Changing a nanobody against nucleoside 2-deoxyribosyltransferase

The target is nucleoside 2-deoxyribosyltransferase from Candidatus Saccharibacteria: MKILVSASMRHADKFAALQELLEAAGYQATMPQTEERLTKRQYIDEHMSRLQDSNALLLANFDDERGDGYIGASCFFEAGWAFALGKPVYALRPIDAKSPFAEDLMAIDCTVINGDMSKIKGGIDE

The starting nanobody, numbered sequentially rather than by an antibody scheme: EVQLQASGGGFVQPGGSLRLSCAASGYTLSNFAIGWFRQAPGKEREFVSAIIGSREPDTYYADSVKGRFTISRDNSKNTVYLQMNSLRAEDTATYYCAPDVLFTGLDKPEYYPYWGQGTQVTVSS

Folding the sequences together gives this model.
Amino acid sequence: MKILVSASMRHADKFAALQELLEAAGYQATMPQTEERLTKRQYIDEHMSRLQDSNALLLANFDDERGDGYIGASCFFEAGWAFALGKPVYALRPIDAKSPFAEDLMAIDCTVINGDMSKIKGGIDE
Amino acid sequence: EVQLQASGGGFVQPGGSLRLSCAASGYTLSNFAIGWFRQAPGKEREFVSAIIGSREPDTYYADSVKGRFTISRDNSKNTVYLQMNSLRAEDTATYYCAPDVLFTGLDKPEYYPYWGQGTQVTVSS
Repeated sequence: MKILVSASMRHADKFAALQELLEAAGYQATMPQTEERLTKRQYIDEHMSRLQDSNALLLANFDDERGDGYIGASCFFEAGWAFALGKPVYALRPIDAKSPFAEDLMAIDCTVINGDMSKIKGGIDE
Repeated sequence: EVQLQASGGGFVQPGGSLRLSCAASGYTLSNFAIGWFRQAPGKEREFVSAIIGSREPDTYYADSVKGRFTISRDNSKNTVYLQMNSLRAEDTATYYCAPDVLFTGLDKPEYYPYWGQGTQVTVSS
């Protein structure tokens, strides 16, 4: 079962630990990558291809100076795309109810796992 | 499953010292933030200390142990330590280490989904 991780690169120092946790739970994890030579459109195309090849999306919404469980616009965009592809969406941390994205994420049944990777079930085939 | 094993517990007299170790097989502990908790019989697990980061780690302590306990990590040994000095009877508990997988340093057990076996520390007058 393949999990695509969506996260700000400011949390790149946490990606190795997150990958180890996902692999220990029996998943294949695809972490965010920096692509210095890609245009913004090429980055989007490549990332959407990775999502299509994955079974689920995990929003790695670590706390930072922007807020607890912060979800940026790029992560929200990817969650909408995952929903359209019929892929389940998970979040590491509760989503702040004051976030402009909270209502929509709740409506698409984004599941908060609070760091417990065993809560990722994966709904590949509908 | 990710489980970290606490070890190094034992019997100690008040005022004594003990060093606990936190280890995992097959995991690189320097990738993880680590929290220490303790649980006395009939009580809830309570926060003791946490360490976040590897090169310049941030350390956190419960008020009841500040100045007496020191958390550290030795990446060459893939181990996190809790040095406990000036031990008191109220420090008697089972001690657990757990990965702070959210990198928060939070002091509540519900933010720690993975628990291994603990190690007993008994401070007896």

All structures and effects on binding are computed predictions, not measurements.

True or false: Y27P/L102F/Y114F makes the nanobody a weaker binder. True, it is predicted to become far weaker. In the starting design, binder Y27 rests on target A24, binder L102 lies against target L92, R93 and N114, and binder Y114 hydrogen-bonds to the target backbone at G115 and M117. The variant cannot be placed reliably. Losing the Y114 hydroxyl may matter, but so may the rigid proline or the bulkier residue at 102.

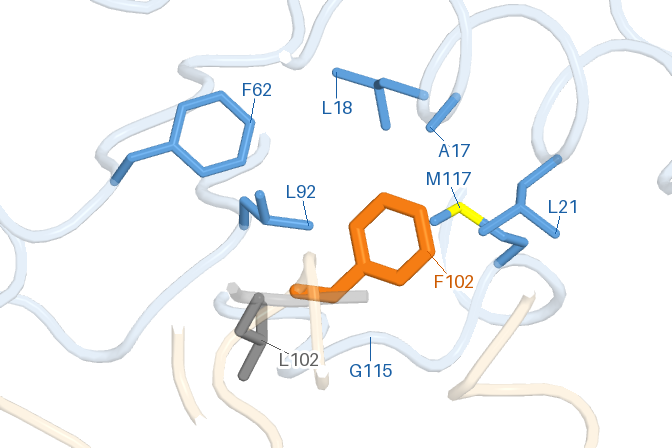
L102F, with the old side chain gray and the new one orange, near target L21, F62, L92 and G115 in blue. Dashes in these pictures mark polar contacts in a single prediction; some don't hold up in repeat predictions, and the text doesn't count them.

Sort T28K into one of three bins: stronger binder, weaker binder, or no change. Weaker, by a large predicted margin. Binder T28 hydrogen-bonds to target E20 through both backbone and side chain, whereas the lysine variant has no dependable binding geometry. Although lysine complements glutamate's charge, this spot may need threonine's short reach.

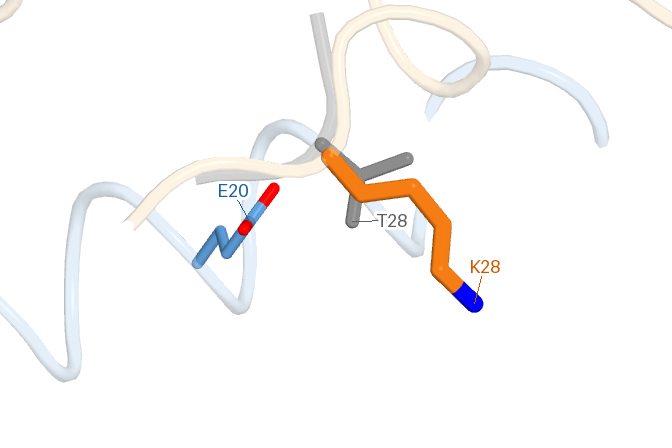
T28K beside target E20.

Does the Y27S/L102D/L106I variant bind more tightly than the starting design? No, far less tightly in the prediction. The replaced residues touch target A24 and the loops carrying L92, R93 and N114, with binder L106 only grazing target R93. The new contacts are uncertain, but burying aspartate's charge in place of L102 could be costly.

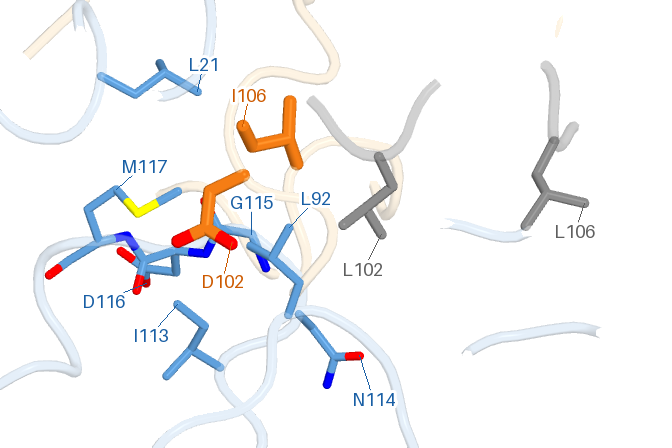
L102D and L106I laid onto the earlier design's pose, near target L92, N114 and G115.

Does N31H/S54N/D100N compromise binding relative to the starting design? No, it is a predicted improvement, and all three changes are carried forward. Binder H31 keeps asparagine's packing against target A16 and A17 and adds a hydrogen bond to E20. Binder positions 54 and 100 make no lasting target contact before or after. Elsewhere, binder V101 trades target G115 for A17 and L18, binder Y111 meets target R93, and binder T28 loses its side-chain bond to target E20. Histidine's new bond is a plausible contributor, though its effect is not isolated.

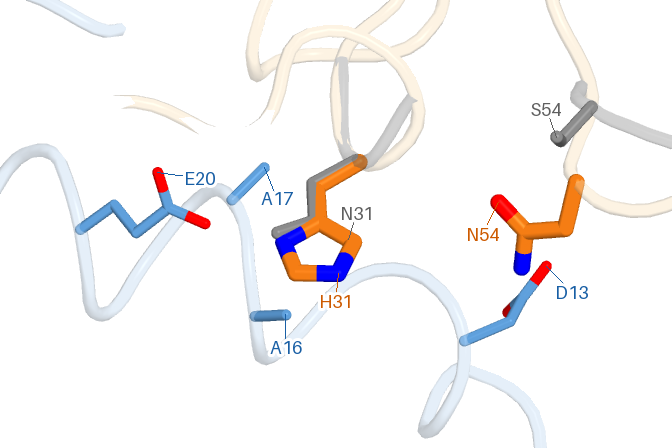
N31H and S54N, with target D13, A16, A17 and E20.

True or false: H31R/F32Y/L102D weakens binding compared with the best design so far. True, predicted binding falls sharply, and no convincing complex emerges. The changes disturb binder H31's bond to target E20, binder F32's seat on target A17, E20 and L21, and binder L102's loop packing. Added charge and polarity probably suit these close contacts poorly.

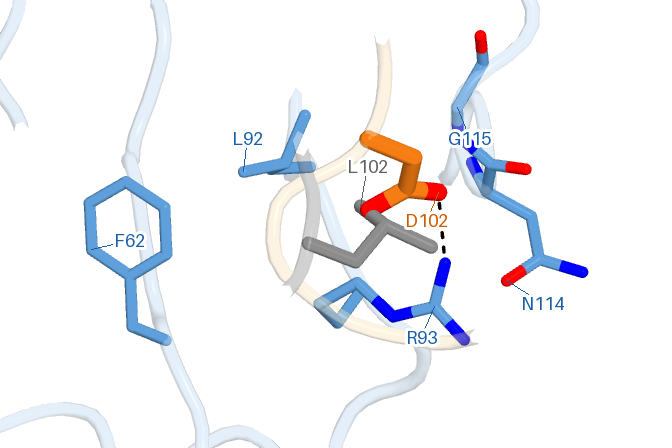
L102D near target L92, R93, N114 and G115.

Which bin fits N54G/F103Y/Y114A: stronger, weaker, or no change? Much weaker, as modelled. Beforehand, binder F103 sits against target K14 and A17, while binder Y114 touches target L21 and bonds to the M117 backbone. The variant's placement is unresolved, but alanine offers neither Y114's ring nor its hydroxyl, which may explain part of the loss.

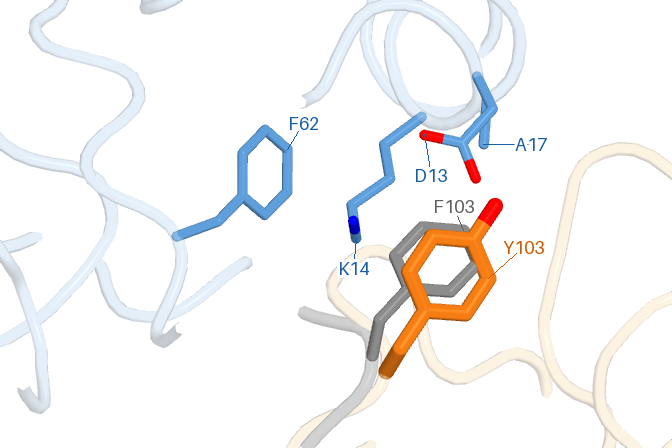
F103Y laid onto the earlier design's pose, near target K14, A17 and F62.

Does G26S/F32A/F103L bind more tightly than the best design so far? No, it is expected to bind far less tightly. Binder G26 only brushes target E20, but binder F32 and F103 both press on the target helix around A17. Removing both rings plausibly strips away much of that packing, though no trustworthy structure shows what remains.

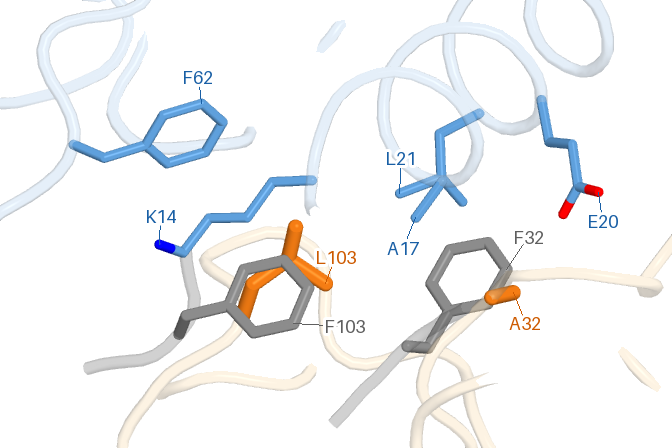
F103L and F32A, with target K14, A17, E20 and L21.

Does F103W compromise binding? Yes, severely, according to the prediction. Binder F103 contacts target K14 and A17, whereas tryptophan contacts K14 and F62. Its neighbours shift too: binder V101 leaves target A17 and L18 for G115, and binder L102 loses target G115. The larger ring seems to pry this part of CDR3 away from the helix.

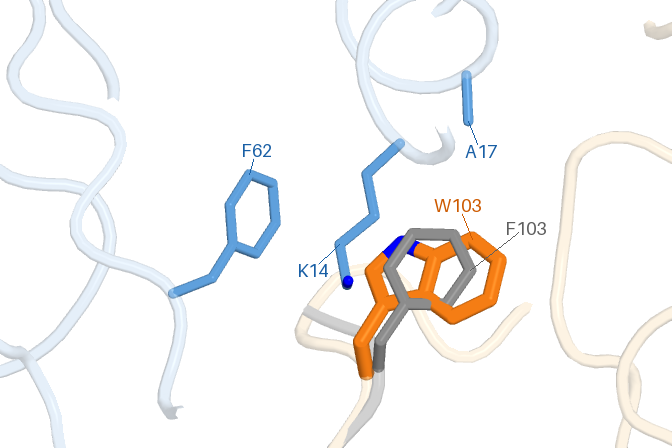
F103W among target K14, A17 and F62.

True or false: H31F/F32R/F103W makes a weaker binder. True, computed binding is far weaker, with no credible docked arrangement. F103W is already unfavorable alone. In addition, phenylalanine cannot reproduce binder H31's hydrogen bond to target E20, and arginine puts a charge where binder F32 covers target A17 and L21.

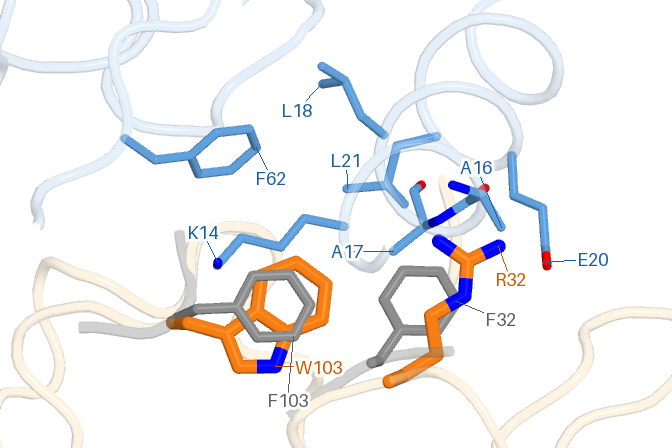
F103W and F32R laid onto the earlier design's pose, near target K14, A17, E20 and L21.

Is H31K/L102H/F103D a stronger binder, a weaker one, or unchanged? A far weaker one, the prediction says. Binder H31 and F103 lie on the target helix and binder L102 on the adjacent loops, but their replacements cannot be located with confidence. Making two hydrophobic contact residues polar likely undermines the packing.

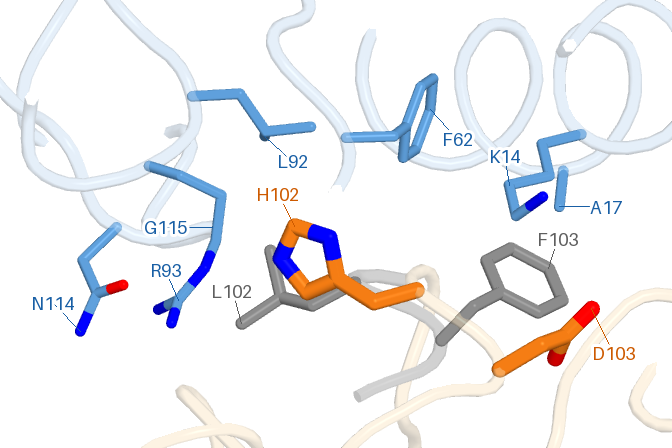
L102H and F103D, with target K14, A17, L92 and R93.

Does the Y27L variant bind more tightly than the best design so far? Yes, it is predicted to bind more tightly, and the change is kept. Binder Y27 leans on target A24, while leucine instead lightly touches target E20 and L21. Such faint contacts do not readily explain the gain.

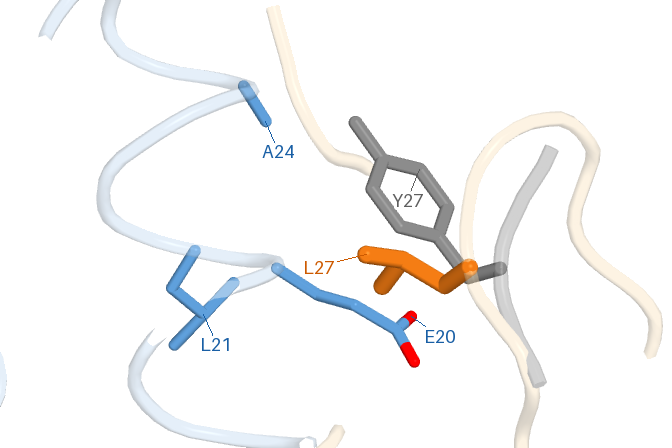
Y27L beside target E20, L21 and A24.

Does L27Y/H31N/N54S compromise binding? Yes, modelled binding drops steeply, and the nanobody's position becomes uncertain. These reversions leave only D100N from the earlier gains, so that change appears insufficient alone. Since Y27 is tolerated alongside H31 and N54, at least one of those two probably matters, and binder H31's bond to target E20 makes it the likelier candidate.

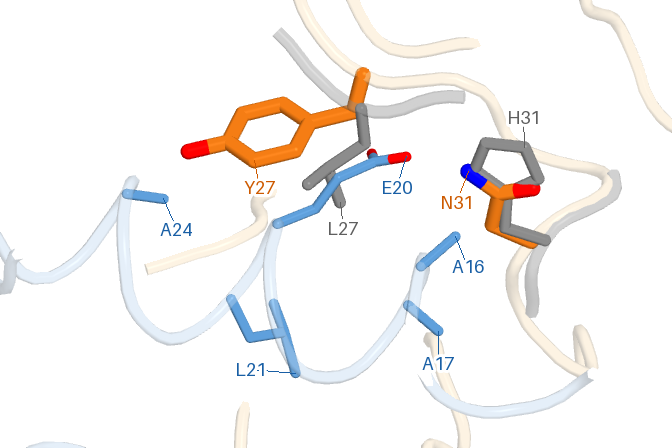
H31N and L27Y laid onto the earlier design's pose, near target A16, A17, E20 and A24.

True or false: Y114H weakens binding. True, it is predicted to become weaker. Histidine preserves the contact with target L21 but loses the hydrogen bond to the M117 backbone, and binder V2 also parts from target L21. The shorter side chain probably cannot span the distance that tyrosine's hydroxyl does.

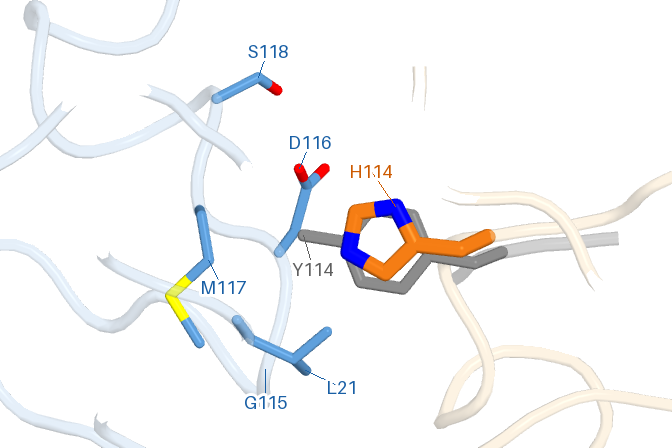
Y114H near target L21, G115 and M117.

Where does V101A/P109V/Y111H belong: stronger binder, weaker binder, or no change? Stronger, as computed, and these changes are carried forward. Binder V101 packs against target A17, L18 and L21, while alanine merely skims A17, L21 and F62. Binder Y111's packing on target R93 gives way to histidine's light touch on R93 and N114. Binder position 109 has no persistent contact either way, and binder L102 loses target G115. The thinner contacts leave the improvement unexplained.

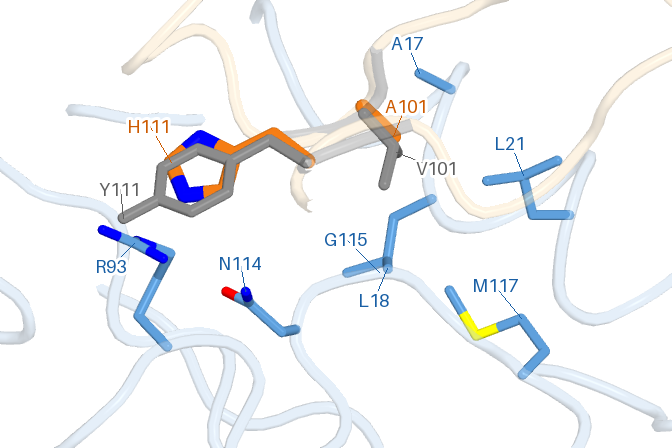
V101A and Y111H, with target A17, L18, L21, R93 and N114.

Does L27K/T28Y/Y114W bind more tightly than the best design so far? No, far less tightly by prediction. Before the changes, binder L27 rests on target E20, binder T28 again bonds to it through both backbone and side chain, and binder Y114 bonds to the backbone of target M117. The variant has no reliable fit, perhaps because larger rings disrupt those bonds.

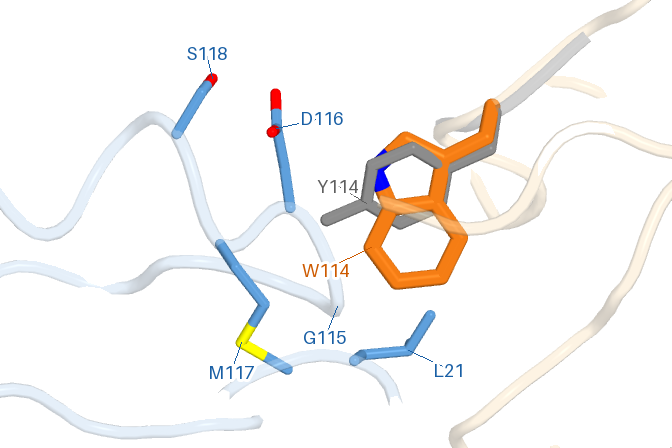
Y114W laid onto the earlier design's pose, near target L21, G115 and M117.

Does L27I/T28V/Y114R compromise binding? Yes, the predicted loss is large, and the new contacts cannot be assigned. Valine resembles binder T28 in shape but lacks its hydroxyl for target E20, while arginine replaces the ring lying on target L21 with a flexible, charged chain. Either could contribute, as could the altered branching at binder position 27.

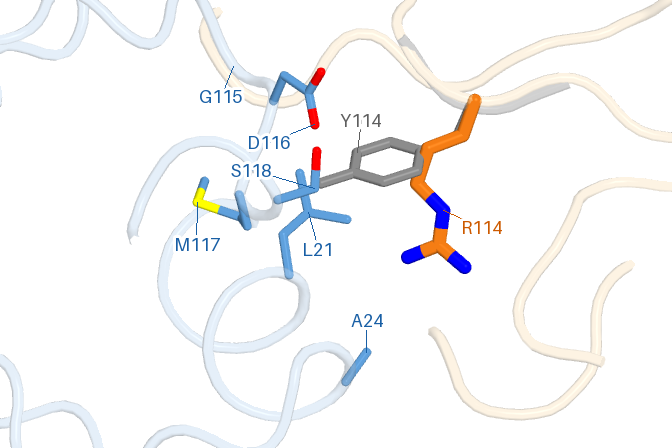
Y114R laid onto the earlier design's pose, near target L21, D116 and M117.

The best design overall carries Y27L/N31H/S54N/D100N/V101A/P109V/Y111H, has a confidently modelled interface, and is predicted to bind far better than the start: EVQLQASGGGFVQPGGSLRLSCAASGLTLSHFAIGWFRQAPGKEREFVSAIIGNREPDTYYADSVKGRFTISRDNSKNTVYLQMNSLRAEDTATYYCAPNALFTGLDKVEHYPYWGQGTQVTVSS

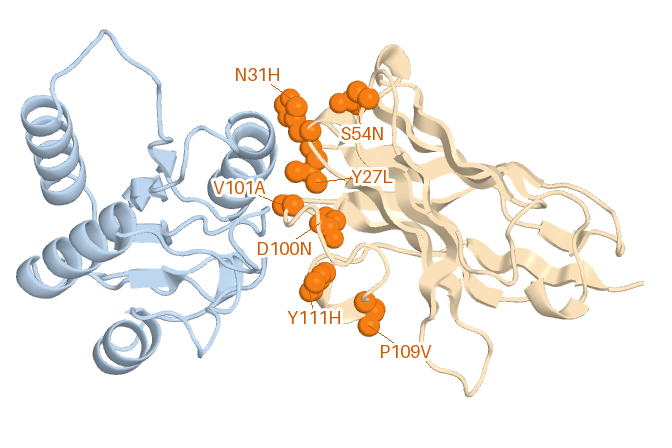
The final complex, with the target pale blue, the binder pale orange and side chains that differ from the start as orange spheres.

The predictions favor a binder that covers the target helix from K14 to L21 and the loops beside it. On the helix, they favor compact hydrogen-bonding side chains, binder T28 and H31, around target E20, with leucine at binder position 27 alongside. Phenylalanines at binder positions 32 and 103 supply the packing around target A17.

On the loops, the favored design sets hydrophobic L102 against target L92, R93 and N114, hydrogen-bonds its T104 to target D63, and lays its P113 on target G115 and D116. Tyrosine suits binder position 114, reaching both target L21 and the M117 backbone, while a small residue is tolerated at binder position 101.

The clearest changes to avoid are T28K, F103W and Y114H, each predicted to weaken binding on its own. Charged residues at binder positions 32, 102 and 103 also look unfavorable, though that evidence comes only from combined changes.